A lysine on a strand of the target, a putative pterin-4-alpha-carbinolamine dehydratase, offers its positive charge to the acidic residues of a nanobody's CDR3 loop. Elsewhere in the site, CDR1 and CDR2 meet a helix.

Target: MTALTQMKCEACQADAPKVTDEELAELIRMIPDWGVQVRDGIMQLERVYKFKNFKLAMAFTNKLAELAEEEFHHPGILTEWGKVTVTWWSHSIKGLHKNDFIMAAKTDLLLD

Starting nanobody: QVQLVETGGGLVQPGGSLRLSCTASGFPFQYSNMNWVRQAPGKGLEWLSRINHSGDSTKYADSVKGRFTISRDNAKNTLYLQMNSLQPDDTAVYFCARDRGTTDPEDLEAASWGQGTQVTVSS

Co-folded model of the target and the binder:
Amino acid sequence: MTALTQMKCEACQADAPKVTDEELAELIRMIPDWGVQVRDGIMQLERVYKFKNFKLAMAFTNKLAELAEEEFHHPGILTEWGKVTVTWWSHSIKGLHKNDFIMAAKTDLLLD
Amino acid sequence: QVQLVETGGGLVQPGGSLRLSCTASGFPFQYSNMNWVRQAPGKGLEWLSRINHSGDSTKYADSVKGRFTISRDNAKNTLYLQMNSLQPDDTAVYFCARDRGTTDPEDLEAASWGQGTQVTVSS
Repeated sequence: MTALTQMKCEACQADAPKVTDEELAELIRMIPDWGVQVRDGIMQLERVYKFKNFKLAMAFTNKLAELAEEEFHHPGILTEWGKVTVTWWSHSIKGLHKNDFIMAAKTDLLLD
Repeated sequence: QVQLVETGGGLVQPGGSLRLSCTASGFPFQYSNMNWVRQAPGKGLEWLSRINHSGDSTKYADSVKGRFTISRDNAKNTLYLQMNSLQPDDTAVYFCARDRGTTDPEDLEAASWGQGTQVTVSS
């Protein structure tokens, strides 16, 4: 099984299928610190990152923004004093695509 | 609607055992990381244990290591806490909680909470 962090995001057209339940069960194991939330009927991957202050939280946010631009796939980001909440979903399909799991795994690498 | 319902609390003698259950509905339990937290009378919340969505990673607070075991059954949407060697200091309301993903399980960011179940350890 190829590590998600070694994969590249693919184009996700509006008619692309969402991940199946079987695919989701496999992919979620590869990002064990992430959970699935449902907001407005849309499944989203979510993780909260903790930092000592706002400066460090903002530095993480900026690294994530650069990653999102490189992959041309963009997350929800909420930056607060001492924490950053990151959500991934594919807006074009209003749900989860394999790209979202790839990006979640790459987001975790920004902590290194 | 999201619901977490704890059961299995009650009165037990020191040294006794109890098994708590938390039944979940209204969210994808099998993809959620789950926690047990307790609140003793007049005290704040104390995080006890975490289990990841697949059940293959568990963590425990030092106060309960070796005595408590967290487990889950994704087919039944149920989280469990086996509590052995109970002592009066374990008297508390026990809550299950769904977390929002975290790098530090002791610093819980909860998305949802149950109503809690009372555990009383008394001779």

All structures and outcomes here are computed, and none is confirmed by experiment. Numbering runs sequentially along each chain, without an antibody scheme. Substitutions are always in the binder, and each mutant is compared with the baseline, the best design so far.

## Mutant 1

If we change Tyr31 to Leu and Asp107 to Trp, do we lose affinity?

Result: Yes, predicted affinity falls. In CDR1, Tyr31 lies against target Leu24, Ala25, Ile28 and Val36, while Asp107 in CDR3 pairs with target Lys50. The mutant cannot be placed reliably, but losing the ring or the charge could be responsible.

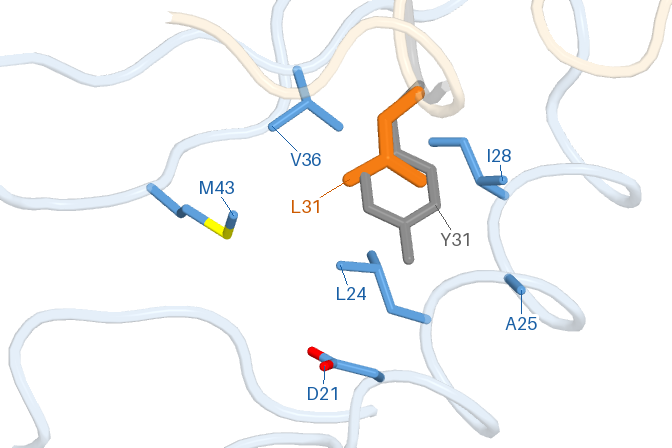
Tyr31 to Leu near target Leu24, Ile28 and Val36, with the old side chain gray, the new orange and target residues blue. These views use one predicted model apiece and draw its polar contacts as dashes; the description keeps to bonds found in a majority of the models.

## Mutant 2

Does changing Tyr31 to Ile and Ala111 to Trp favour binding or disfavour it?

Result: It strongly disfavours predicted binding, leaving no dependable pose. Branched isoleucine may fit the ring's site poorly, and tryptophan may crowd target Gln37, which Ala111 in CDR3 only grazes.

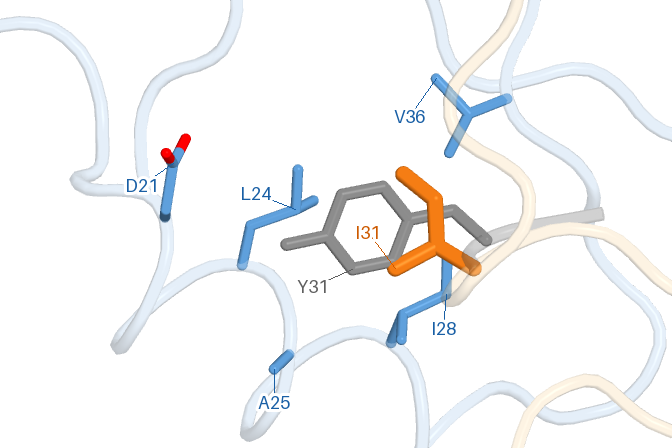
Tyr31 to Ile beside target Leu24, Ala25 and Val36.

## Mutant 3

Is binding diminished by Arg98 to Tyr, Gly101 to Arg and Glu109 to Asp?

Result: Yes, predicted binding is greatly diminished. In the baseline's CDR3, Arg98 hydrogen-bonds to target Gln37, Gly101 pairs backbones with target Val48, and Glu109 bridges target Lys50 and Lys83. With the new arrangement uncertain, any of these could be disrupted.

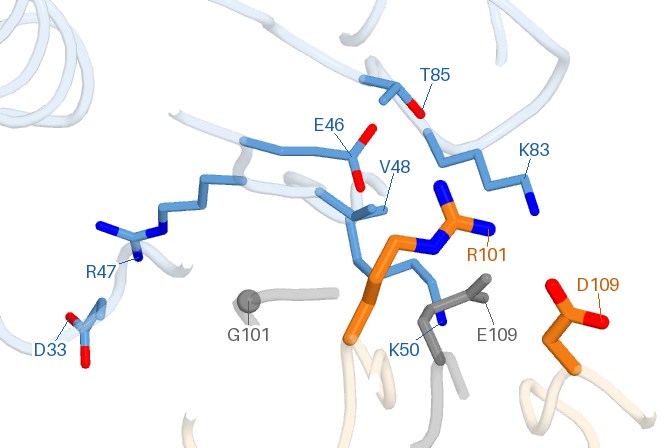
Gly101 to Arg and Glu109 to Asp, overlaid on the earlier pose, with target Val48, Lys50 and Lys83.

## Mutant 4

Do Tyr31 to Phe and Arg100 to Gly weaken or strengthen the association?

Result: They weaken the modelled association, and the pose is unresolved. Phenylalanine keeps the ring, but glycine cannot reproduce Arg100's salt bridge from CDR3 to target Glu46 or its packing against target Val48, a plausible cost.

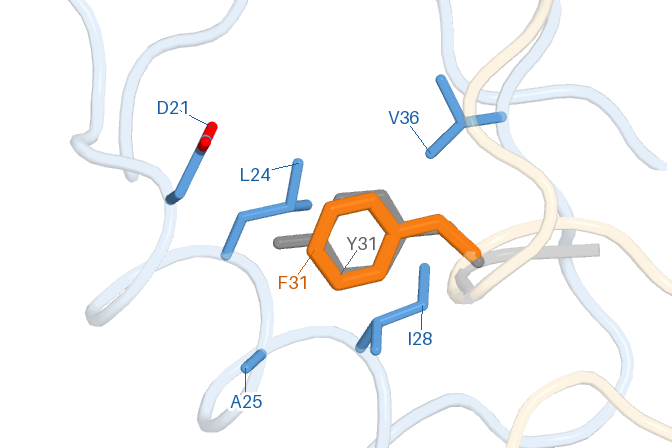
Tyr31 to Phe near target Asp21, Leu24 and Val36.

## Mutant 5

If we change His53 to Arg and Thr103 to Pro, do we lose affinity?

Result: Yes, predicted affinity falls sharply, with no trustworthy pose. His53 in CDR2 rests on target Ile28 and hydrogen-bonds to its backbone, a fit arginine may not match. Thr103 only skims the target, but proline could distort CDR3.

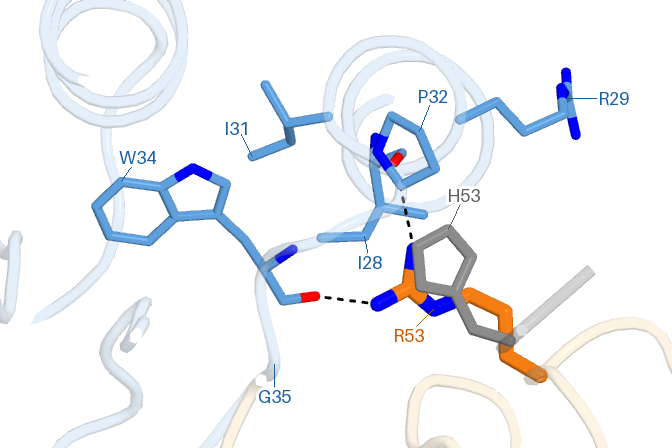
His53 to Arg beside target Ile28, Arg29 and Pro32.

## Mutant 6

Do Tyr31 to Phe and Arg98 to Ser favour binding or disfavour it?

Result: They favour predicted binding, and both enter the baseline. Phe31 gives up tyrosine's hydrogen bonds but nestles against target Asp21, Leu24, Ala25 and Val36. Ser98 loses the bond to target Gln37, while binder Thr102 gains a backbone bond with target Asp33. The largely nonpolar patch may need no hydroxyl, though neither substitution is tested alone.

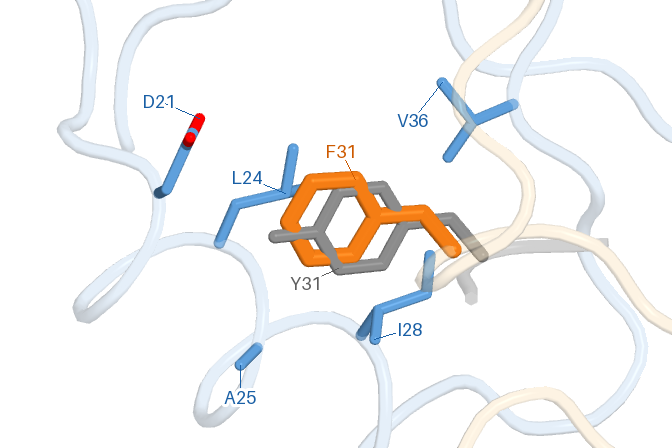
Tyr31 to Phe among target Asp21, Leu24, Ala25 and Val36.

## Mutant 7

Is binding diminished by Phe31 to Val and Gly101 to Ile?

Result: Yes, predicted binding drops steeply, and no clear pose emerges. Valine probably covers less of the target helix, and isoleucine may obstruct the backbone pairing with target Val48.

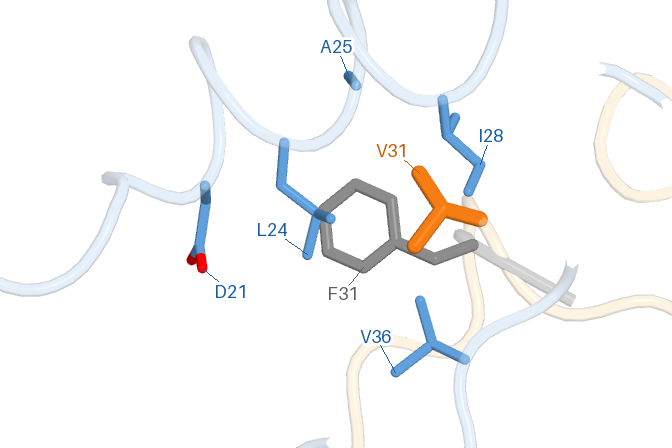
Phe31 to Val near target Leu24, Ala25 and Val36.

## Mutant 8

Do Pro28 to Leu and Glu109 to Tyr weaken or strengthen the association?

Result: They weaken it in the prediction. Pro28 in CDR1 touches target Val38 and Met43, whereas leucine keeps only Met43. Neutral Tyr109 loses the salt bridges to target Lys50 and Lys83, suggesting that this basic patch prefers an acid.

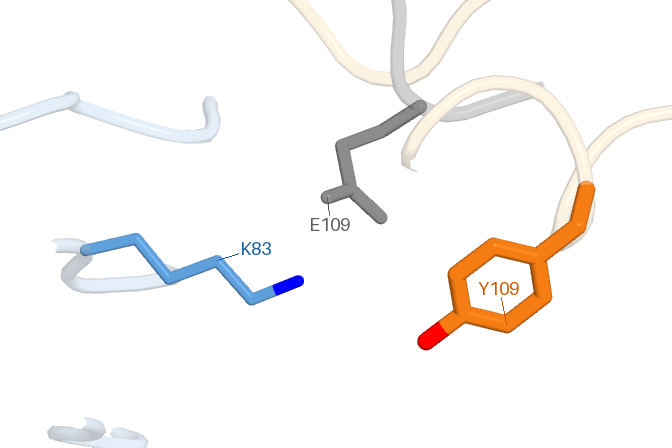
Glu109 to Tyr near target Lys83, with the old binder overlaid on the new pose.

## Mutant 9

If we change Ser32 to Asp, Thr102 to Ile and Ala111 to Asp, do we lose affinity?

Result: Yes, computed affinity falls a long way, and the placement is uncertain. Ser32 in CDR1 and Ala111 brush target Val36 and Gln37 respectively, where new charges may lack partners. Isoleucine might also disturb Thr102's backbone bond with target Asp33.

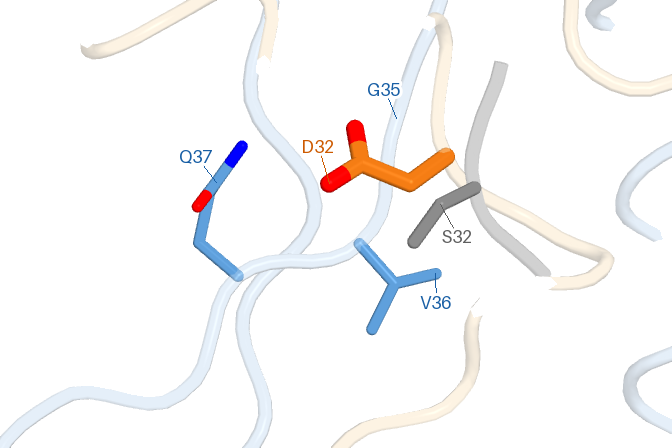
Ser32 to Asp beside target Gly35, Val36 and Gln37.

## Mutant 10

Do Asp107 to Gly and Glu109 to Asp favour binding or disfavour it?

Result: They disfavour predicted binding. Gly107 holds target Lys50 only through a backbone hydrogen bond, and the shorter Asp109 reaches only target Lys83. Leaving Lys50 without an acidic partner is a likely cost.

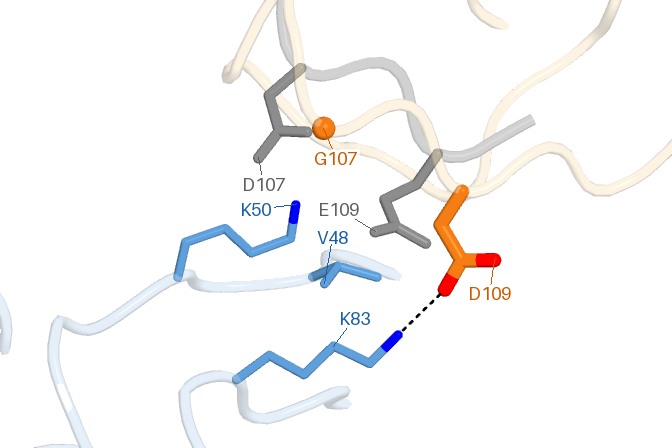
Asp107 to Gly and Glu109 to Asp near target Val48, Lys50 and Lys83.

## Mutant 11

Is binding diminished by Gly101 to His and Asp107 to Lys?

Result: Yes, modelled binding is much diminished. No reliable structure shows why, but histidine may crowd the backbone pairing with target Val48, and Lys107 could repel target Lys50.

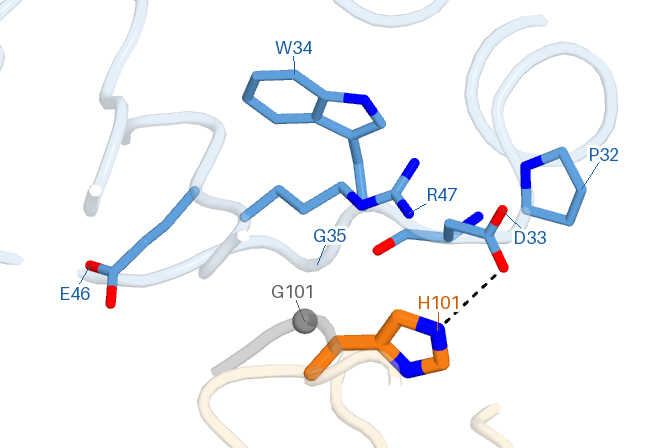
Gly101 to His near target Asp33, Glu46 and Arg47.

## Mutant 12

Do Asn33 to Leu and Glu109 to Asp weaken or strengthen the association?

Result: They strengthen the predicted association, and both are carried forward. In CDR1, Leu33 trades a hydrogen bond to the backbone of target Pro32 for packing against target Asp33. Binder Pro28 and Phe31 gain contacts with target Val36, suggesting a snugger loop. Asp109 again reaches only target Lys83, but this time binder Asp107 remains available to target Lys50.

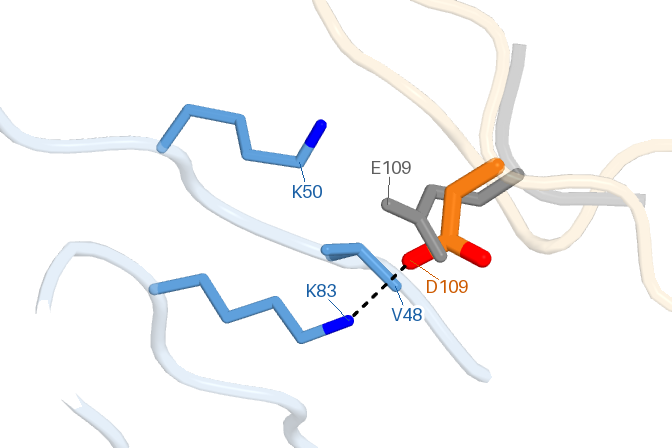
Glu109 to Asp beside target Val48, Lys50 and Lys83.

## Mutant 13

If we change Asn52 to Ser, Asp109 to Glu and Ala111 to Ser, do we lose affinity?

Result: No, we gain predicted affinity, and all three join the baseline. The longer Glu109 again spans target Lys50 and Lys83, and Ser111 hydrogen-bonds to target Gln37. Position 52 in CDR2 makes no lasting contact either way, though nearby binder Arg50 gains a salt bridge with target Asp33. Any of these may contribute.

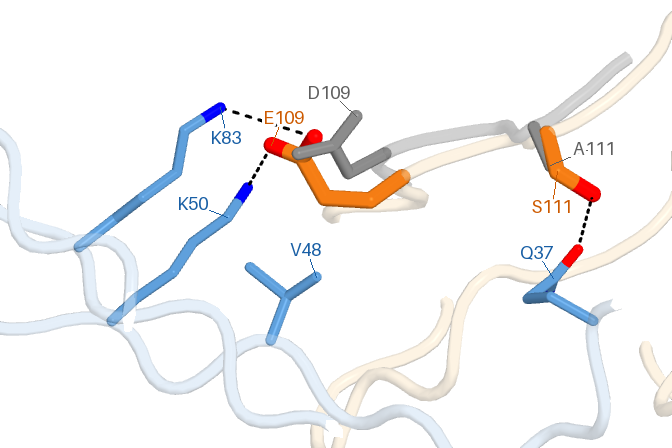
Asp109 to Glu and Ala111 to Ser with target Gln37, Lys50 and Lys83.

## Mutant 14

Do Phe31 to Gly and Asp99 to Tyr favour binding or disfavour it?

Result: They heavily disfavour predicted binding. Gly31 bonds to the backbone of target Val36, but the ring's packing on the helix disappears. Position 99 in CDR3 stays peripheral, so the missing ring seems the likelier cause.

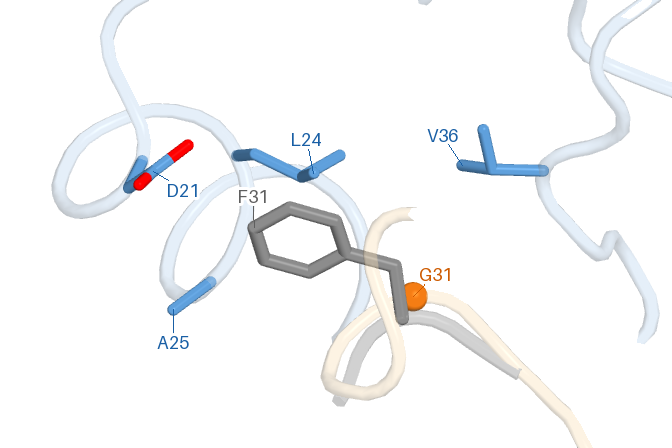
Phe31 to Gly near target Asp21, Leu24, Ala25 and Val36.

## Mutant 15

Is binding diminished by Gln30 to Leu, Asp56 to Glu and Ser111 to Thr?

Result: Yes, computed binding is greatly diminished. Leu30 in CDR1 loses only a glancing contact with target Asp21, Glu56 in CDR2 gains a salt bridge with target Arg29, and Thr111 keeps the bond to target Gln37. These contacts do not explain the loss.

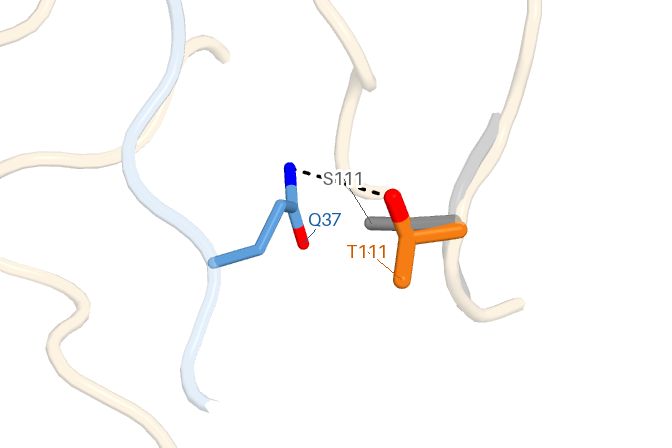
Ser111 to Thr beside target Gln37.

## Mutant 16

Do Ser54 to Gly, Asp99 to Gly and Asp107 to Leu weaken or strengthen the association?

Result: They greatly weaken the modelled association. Leu107 lies against target Val48, Lys50 and Lys83 but cannot form a salt bridge, and binder Thr103 loses its hydrogen bond to target Arg47. The glycines replace residues with only marginal contacts, yet may loosen CDR2 and CDR3.

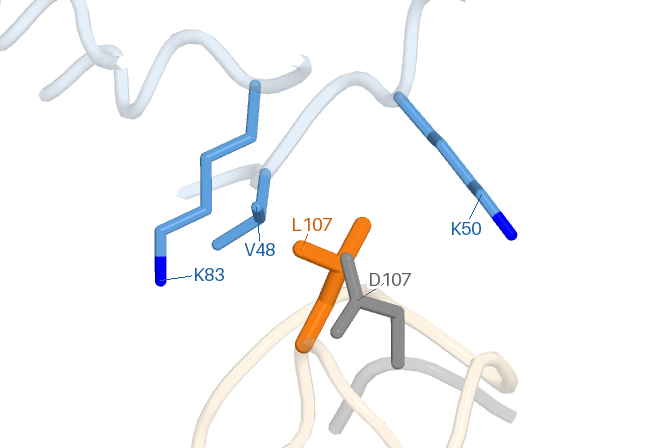
Asp107 to Leu near target Val48, Lys50 and Lys83, with the old binder overlaid on the new pose.

## Mutant 17

If we change Gln30 to His, Arg100 to His and Gly101 to Ile, do we lose affinity?

Result: Yes, predicted affinity falls sharply, without a settled pose. Gln30 is peripheral, but the shorter, mostly neutral His100 probably forfeits the salt bridge with target Glu46, and Ile101 adds bulk where the backbones meet.

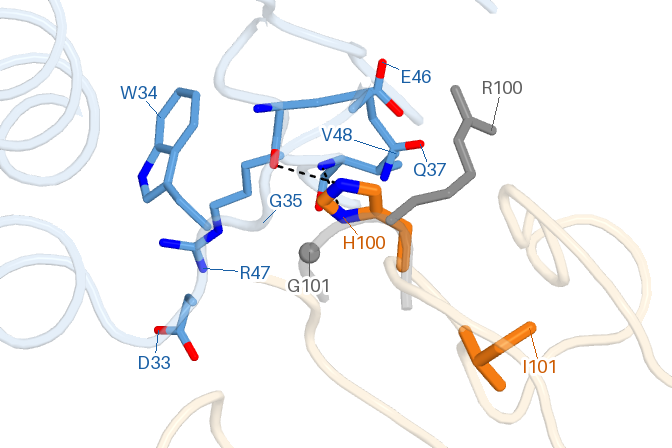
Arg100 to His and Gly101 to Ile near target Glu46, Arg47 and Val48.

## Mutant 18

Do Phe31 to Tyr, Leu33 to Asn and Thr103 to Asp favour binding or disfavour it?

Result: They strongly disfavour predicted binding. The CDR1 reversions give up packing on target Asp21 and Asp33, and binder Arg50 loses its salt bridge. Asp103 touches target Arg47 but, despite its opposite charge, forms no salt bridge to replace threonine's hydrogen bond. The cost may be shared.

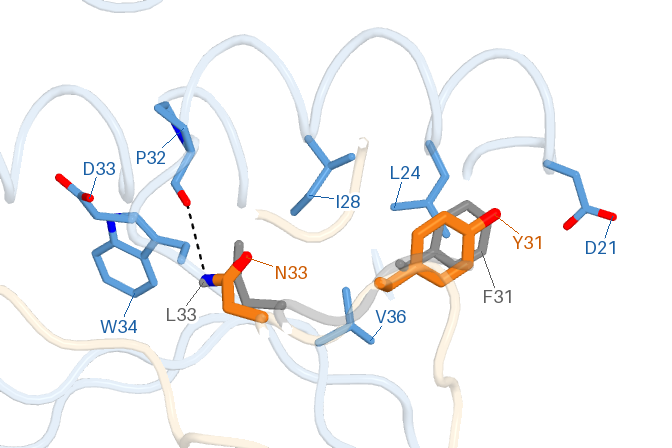
Phe31 to Tyr and Leu33 to Asn near target Asp21, Pro32, Asp33 and Val36.

## What the target prefers

Mutant 13 is the best design, with far better predicted binding than the start. It carries Tyr31 to Phe, Asn33 to Leu, Asn52 to Ser, Arg98 to Ser and Ala111 to Ser.

Final nanobody: QVQLVETGGGLVQPGGSLRLSCTASGFPFQFSLMNWVRQAPGKGLEWLSRISHSGDSTKYADSVKGRFTISRDNAKNTLYLQMNSLQPDDTAVYFCASDRGTTDPEDLEASSWGQGTQVTVSS

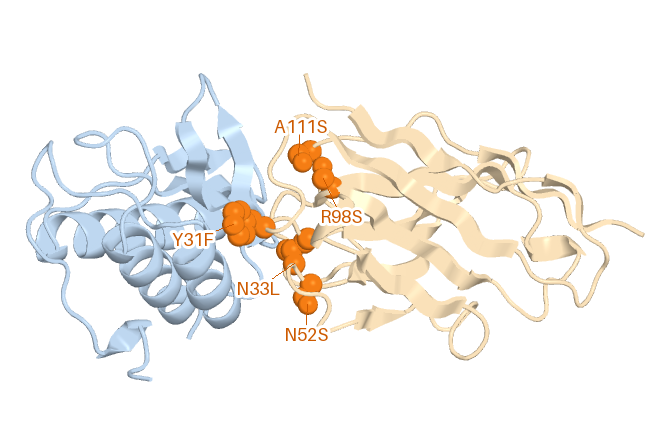
The final complex, with the target pale blue, the binder pale orange and side chains that differ from the start as orange spheres.

The final interface is modelled with moderate confidence, and because substitutions come in groups, individual preferences are inferences. In CDR1 and CDR2, the predictions favour an aromatic Phe31 against target Leu24, Ala25 and Val36, Leu33 and Arg50 at target Asp33, and His53 on target Ile28 and Pro32.

In CDR3, they favour a basic Arg100 for target Glu46, Gly101 for backbone pairing with target Val48, and acids at 107 and 109 for the patch formed by target Lys50 and Lys83. The small hydroxyl side chains of Thr103 and Ser111 suit target Arg47 and Gln37. The predictions argue against nonaromatic residues at binder position 31, bulk at 101, and removing the charge at 100, 107 or 109.